Q: A phenylalanine on one helix stands out at this site on a tetratricopeptide repeat protein from a Planctomycetota bacterium. How does the starting nanobody meet it?

Target: MPTIDEIQDLLRKEPGDVFLNYSLAMVQKKEGLDDEALASFDRCIELEPDYIAAWFHKGMFLAALGETEKAKAVLEAGIERARGCGDEHALGEMSEFLATLHA

Starting nanobody: QVQLAETGGGLVQPGGARTLSCAASESISKIDIMGWYRQAPGKPRELVAEIIRNGYISYGDSLKGRFTISRDNAANTVNLQMNNLAPEDTALYYCNAFAVRGTSEYEYWGQGTQVTVSS

The two are predicted to dock like this:
């Protein structure tokens, strides 16, 4: 995976690339740039609402940050997107994680 | 599952050229990154070149304009043109693909094709 700087250089040329915004979010999350990572996940969802990985990873990240109600809301929305796409594996994975938050 | 098949390796004279080809088992338009890596004996695997679905290309530093990566949508291949080859370019060259699918990230590797530059 490229560094944050490399991804940002690419995004200056192609700001609407959903994969680059997702990659930025994942590296920002790994490096502890919490607000930036969440904003980058939101950019993915804005660009491509059916980009399921962005919903899932944002939801898990919110849960890890202790934002449980926000995590539930994001996961519920992502589940509806996965259902709409017919992606039963993604639907199941997100539903399983969401269930852990109700316990 | 994306399957990757490399062709084009072999023995080449110093200063020579060679084109490697990587065929993918599904449309390359649905793969987020495709690229070429190489590994010489006793050395770590290193990036040679990669191309992102949007067309952006990056190259490994050691390759300084001698190598060119391209997509051929009609053949569904990603190709590596190598020019001015030297013995230090001798390595096993691997095709690599990366795709985000559903909730997950996937990485795929070919079996590799040997390029040997005679000394």
């Amino acid at each position: 995976m490229p560094t944050i700087d490399e991804i940002q250089d690419l995004l200056r040329k192609e700001p609407g690339d959903v994969f680059l915004n997702y990659s930025l979010a994942m590296v920002q999350k790994k490096e502890g740039l919490d607000d930036e990572a969440l904003a980058s996940f939101d950019r993915c969802i804005e660009l491509e609402p059916d980009y399921i990985a962005a919903w899932f990873h944002k939801g898990m990240f919110l849960a890890a940050l202790g934002e449980t109600e926000k995590a539930k809301a994001v996961l519920e929305a992502g589940i509806e997107r996965a259902r709409g796409c017919g992606d039963e594996h993604a639907l199941g994975e997100m539903s399983e994680f969401l269930a852990t938050l109700h316990a | 599952q994306v399957q990757l098949a490399e062709t084009g390796g072999g023995l080449v004279q110093p200063g020579g050229a060679r084109t490697l080809s990587c065929a993918a088992s599904e449309s390359i338009s649905k793969i987020d990154i495709m690229g070429w890596y190489r590994q010489a004996p006793g050395k770590p695997r290193e990036l040679v070149a990669e191309i992102i679905r949007n067309g952006y290309i990056s190259y490994g530093d050691s390759l300084k304009g001698r190598f060119t990566i391209s997509r051929d949508n009609a053949a569904n291949t990603v190709n590596l043109q190598m020019n001015n080859l030297a013995p230090e370019d001798t390595a096993l060259y691997y095709c690599n693909a990366f795709a985000v699918r559903g909730t997950s990230e996937y990485e795929y590797w070919g079996q590799g094709t040997q390029v040997t530059v005679s000394s």

A: The structures and outcomes here all come from computation, not measurement. With each chain numbered sequentially, that residue is target F19, and binder D32, I33, F98 and V100 gather around it. CDR2 lies against target L10, K13, E14 and D17, while CDR3 extends past target Y22 to A53, H57 and E93. Each trial mutates the template, meaning the best design so far.

Q: What does S29→L in CDR1 do?

A: It ranks about level, so the template stays. Neither serine nor leucine keeps a steady hold on the target.

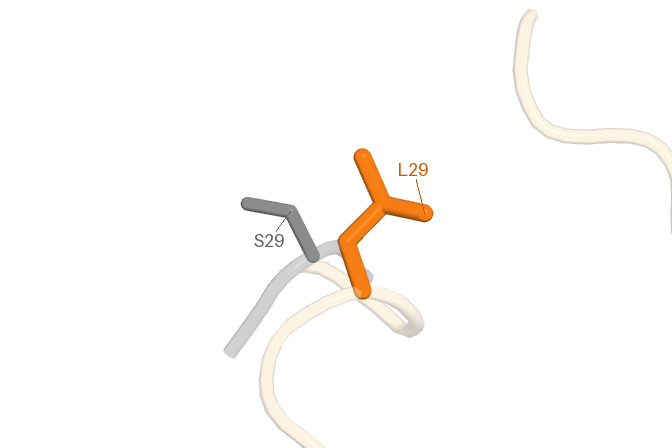
S29→L is shown with the old side chain gray and the new one orange; target residues, blue in close-ups, are too distant to appear. The close-ups each come from a single predicted structure, whose polar contacts are dashed; the text goes by what most predictions agree on, which may be fewer bonds.

Q: What about Y56→L in CDR2, with V100→Y, S104→K and E105→V in CDR3?

A: That ranks far lower, and no reliable binding arrangement emerges. In the template, binder Y56 rests on target L10 and K13, V100 nestles among target F19, Y22 and Y51, and E105 hydrogen-bonds to Y22. Tyrosine may overfill the valine's space, but no mutation is isolated.

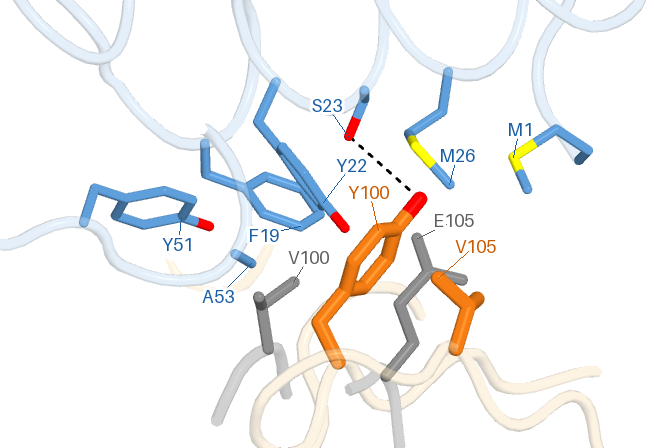
V100→Y and E105→V appear with target residues including F19, Y22 and Y51.

Q: And E105→L alone?

A: The ranking is essentially unchanged, and the template keeps its glutamate. Leucine trades the hydrogen bond and packing with target Y22 for contact with target F19, which binder F98 stops touching. The gains and losses may cancel.

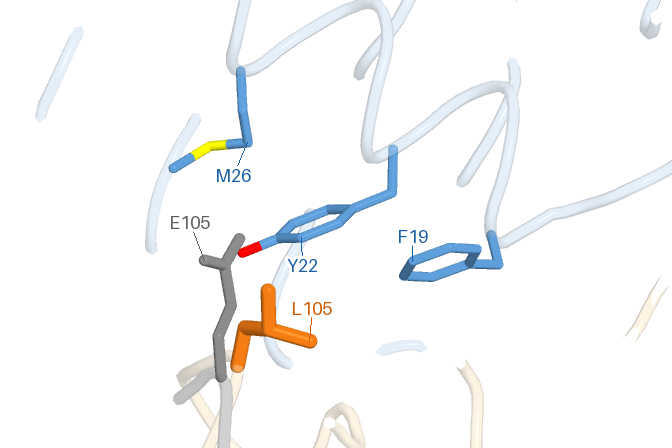
E105→L is drawn beside target F19, Y22 and M26.

Q: How do G102→Y and E105→Q fare together in CDR3?

A: They rank lower. Binder G102 normally forms a backbone-to-backbone hydrogen bond with target A53, and E105 bonds to target Y22. The variant's placement is too uncertain to say whether either bond survives.

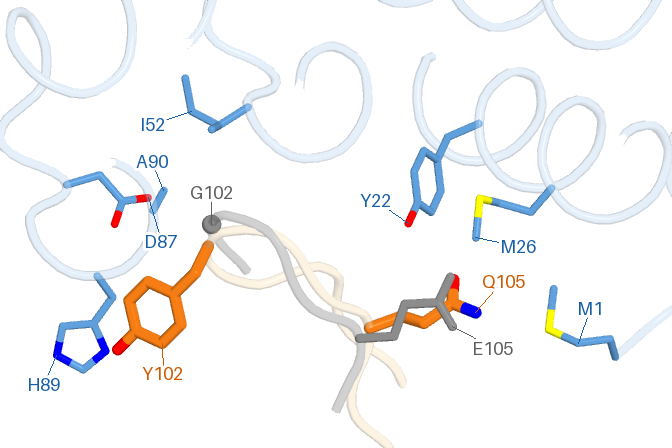
G102→Y and E105→Q appear with target residues including Y22, I52 and H89.

Q: What happens with only G102→D?

A: This trial also ranks lower. The backbone bond to target A53 persists and aspartate touches target H89, but its negative charge sits near target D87. Repulsion plausibly outweighs the added contact.

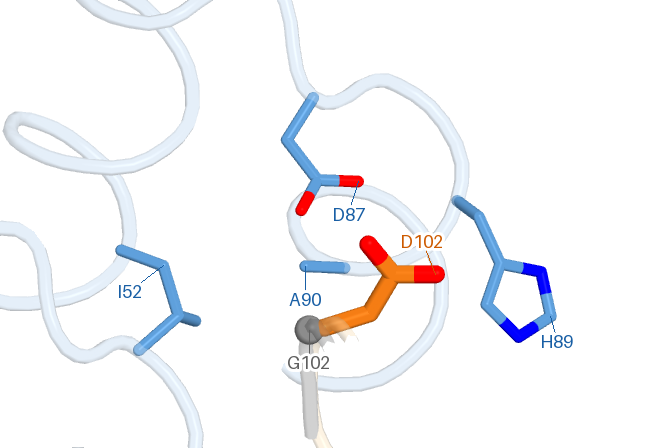
G102→D is shown near target I52, D87, H89 and A90.

Q: What of I52→L in CDR2 with F98→N in CDR3?

A: The pair ranks higher and becomes the template. Isoleucine only grazes target L10, F19 and L20, whereas leucine, branching farther from the backbone, settles against target E14 and L20. Binder N98 keeps contact with target F19 but loses M1. Elsewhere, binder R53 gains a salt bridge to target E48, and binder E105 exchanges its bond to target Y22 for packing against F19. A closer CDR2 fit could explain the gain, though neither mutation is tested alone.

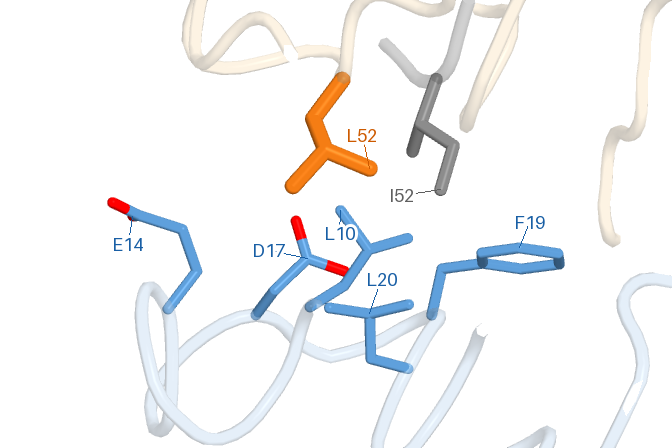
I52→L appears among target L10, E14, D17, F19 and L20.

Q: How about D32→H, L52→P, G102→A and E105→D, spanning all three loops?

A: The design ranks far lower and cannot be placed with confidence. In the template, binder D32 and E105 touch target F19, L52 meets target L20, and G102 bonds to target A53. Proline could distort CDR2 and alanine could crowd CDR3, but their effects cannot be separated.

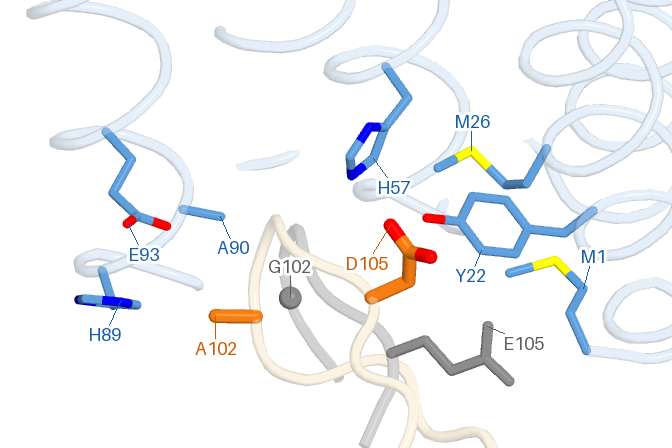
G102→A and E105→D are drawn with target residues including M1, Y22 and A90.

Q: And R53→Y and S58→P in CDR2, with S104→W and E107→L in CDR3?

A: These rank far lower too, leaving no dependable model of the complex. They remove the side chains behind binder R53's salt bridge to target E48 and binder E107's hydrogen bond to the target M1 backbone. Both serines only brush the target, though proline's rigidity or tryptophan's bulk might still interfere.

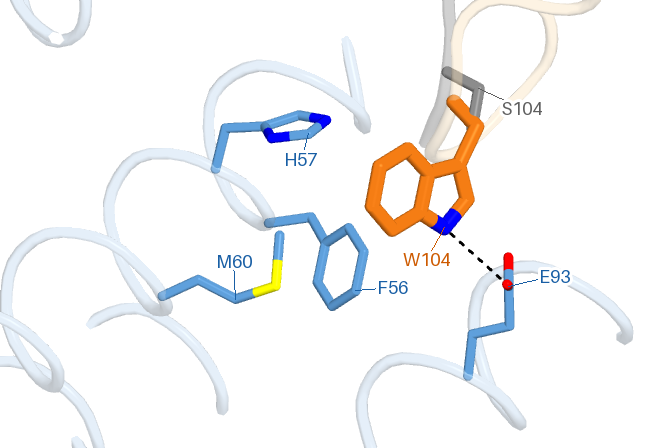
S104→W is shown beside target F56, H57, M60 and E93.

Q: What does T103→F in CDR3 do?

A: By itself it ranks far lower. Threonine fits against target F56, A90 and E93, hydrogen-bonding to E93 and making a backbone hydrogen bond with target H57. The variant has no trustworthy placement, but phenylalanine lacks the hydroxyl and is probably too large for this spot.

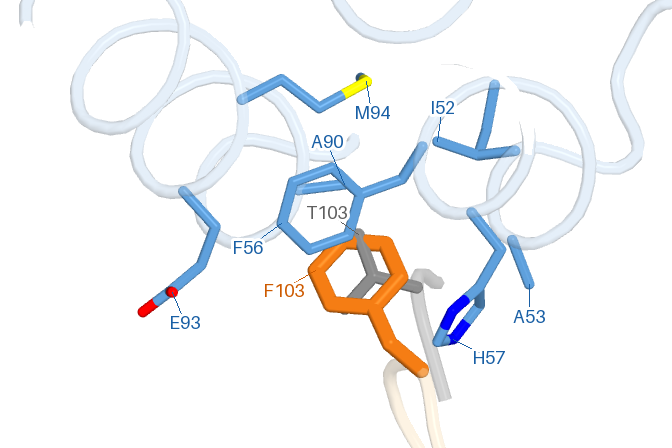
T103→F appears with target residues including F56, H57, A90 and E93.

Q: What follows from D32→I in CDR1, plus L52→K, N54→E and Y56→H in CDR2?

A: The result ranks far lower, with its binding geometry unresolved. In the template, binder N54 hydrogen-bonds to target E14, so glutamate could bring like charges together. Lysine would also put a charge where binder L52 meets nonpolar target L20. The other mutations may disturb packing at target F19 and L10.

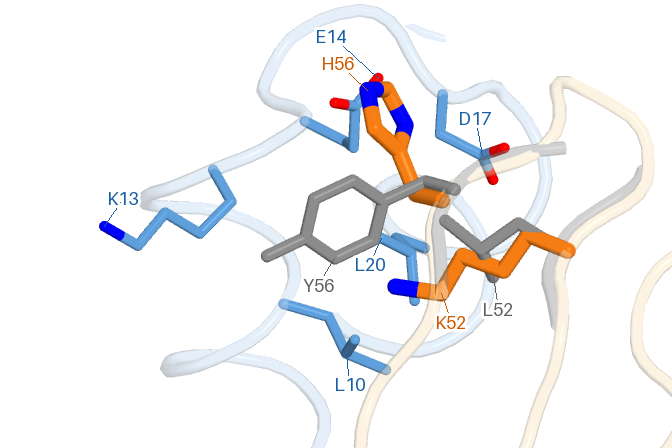
Y56→H and L52→K are overlaid on the template's pose, near target L10, K13, E14, D17 and L20.

Q: And N54→V on its own?

A: It ranks higher and is carried forward. The hydrogen bond to target E14 gives way to packing against E14, D17 and L20. The binder shifts, losing the R53 salt bridge, L52's contact with target E14 and Y56's with target K13. A compact nonpolar group beside target L20 apparently more than compensates.

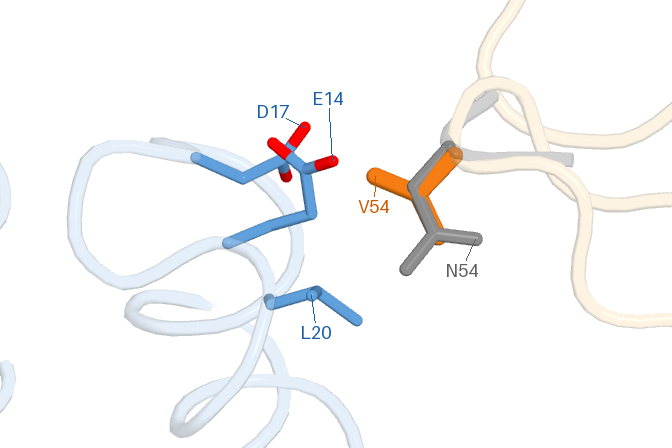
N54→V is shown with target E14, D17 and L20, the old binder laid onto the new pose.

Q: What about D32→Y in CDR1, with L52→F, R53→E and Y56→L in CDR2?

A: This combination ranks far lower and yields no convincing complex. Binder L52 and R53 only skim the target in this template, while D32 leans on target F19 and Y56 on target L10. The new rings may fit poorly, or glutamate may repel target D17, but the cause remains open.

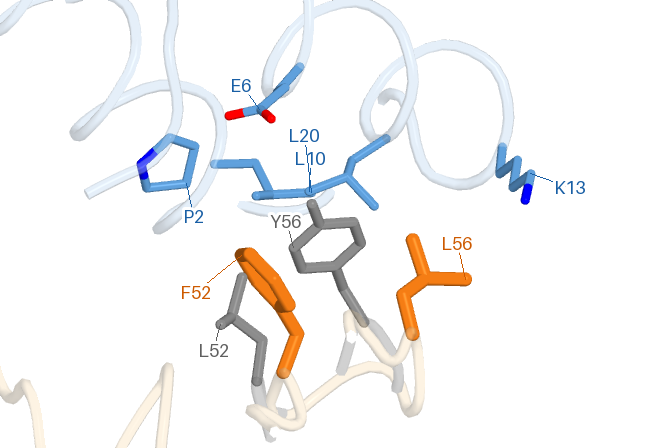
Y56→L and L52→F appear beside target P2, E6, L10, K13 and L20.

Q: How does S58→T in CDR2 compare?

A: It ranks lower. Neither residue makes lasting contact with the target, so the contacts do not explain this result.

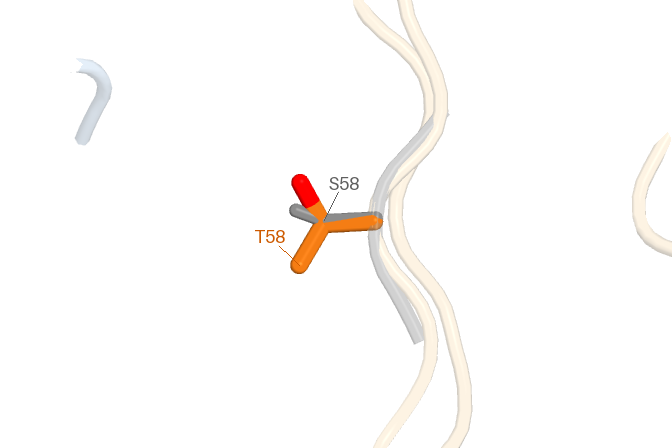
S58→T is shown with no target residue near enough to draw.

Q: What comes of R53→A and Y56→F in CDR2, with S104→G and Y106→E in CDR3?

A: Together they rank higher, giving a new template. Binder Y56 rests only on target L10, whereas phenylalanine also reaches target P2 and E6. Binder V54 gains target L10 and loses D17. Binder positions 53 and 106 give up faint contacts, and 104 remains marginal. Dropping the hydroxyl may let the ring seat better, though any of the four mutations could contribute.

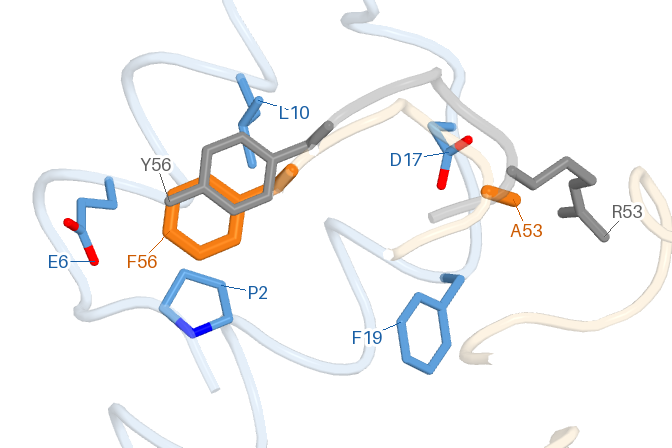
Y56→F and R53→A are drawn with target P2, E6, L10, D17 and F19.

Q: And E50→Y with V54→Y, both in CDR2?

A: That trial ranks far lower. Binder E50's hydrogen bond to the target M1 backbone disappears, with no steady replacement. Binder Y54 lies against acidic target E14 and D17, where valine meets nonpolar L10 and L20. Either loss could matter, and new contact between binder E105 and target Y22 does not appear to offset them.

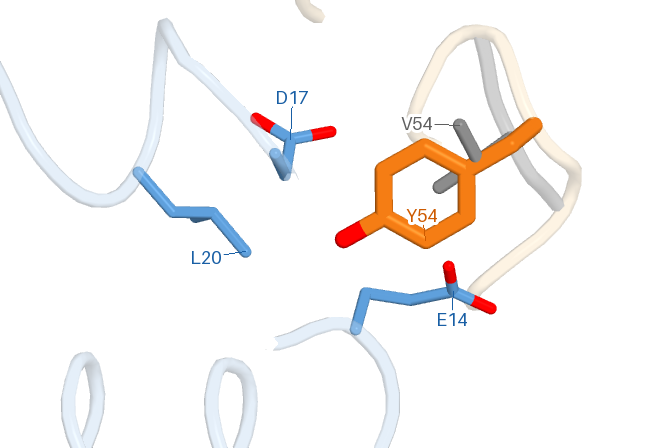
V54→Y is shown with target E14, D17 and L20, the old binder laid onto the new pose.

Q: What does G102→R do in CDR3?

A: Arginine ranks far lower. Glycine brings the loop close enough to bond with the target A53 backbone, and a long side chain may obstruct that approach, even with acidic target residues nearby. The variant's own contacts are uncertain.

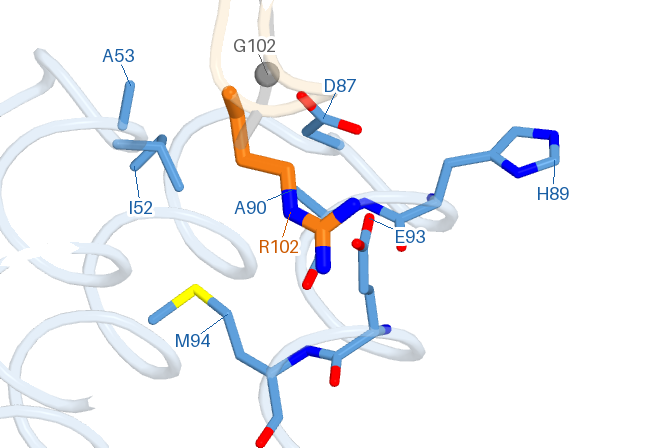
G102→R is overlaid on the template's pose, with target residues including A53, D87 and E93.

Q: And G102→V?

A: Valine likewise ranks far lower, with no reliable placement. Because it is uncharged and fairly small, the backbone contact with target A53 may depend on glycine's flexibility as well as its minimal size.

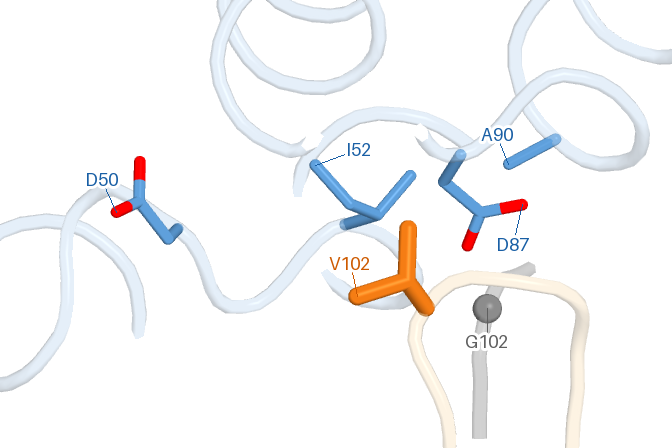
G102→V is overlaid on the template's pose, beside target D50, I52, D87 and A90.

Q: Which design ranks highest overall?

A: The one carrying I52→L, R53→A, N54→V, Y56→F, F98→N, S104→G and Y106→E. It ranks far higher than the start, and its interface is predicted with confidence.

Final nanobody: QVQLAETGGGLVQPGGARTLSCAASESISKIDIMGWYRQAPGKPRELVAEILAVGFISYGDSLKGRFTISRDNAANTVNLQMNNLAPEDTALYYCNANAVRGTGEEEYWGQGTQVTVSS

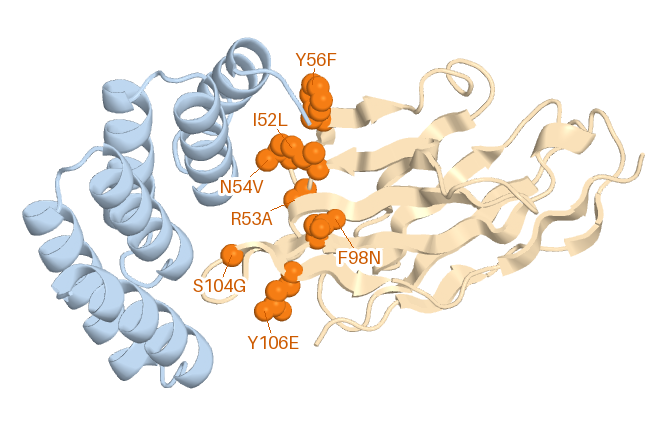
The whole final complex is shown with the target pale blue, the binder pale orange and side chains that differ from the start as orange spheres.

Q: What does this target want from a binder?

A: The predictions favor a nonpolar CDR2 face, with L52 against target P2 and F19, compact V54 against target L10 and L20, and the binder's F56 ring against target P2, E6 and L10. Of these, only valine's benefit is isolated. Binder D32, I33 and V100 surround target F19, while E50 supplies a hydrogen bond to the target M1 backbone.

In CDR3, they favor glycine at 102, bonded to the target A53 backbone, and small, hydroxyl-bearing threonine at 103, engaging target H57 and E93. For predicted binding, the clearest things to avoid are a side chain at 102, whether charged or nonpolar, and a large ring at 103. Combined mutations also caution, less directly, against added bulk or charge at binder positions 52 and 54.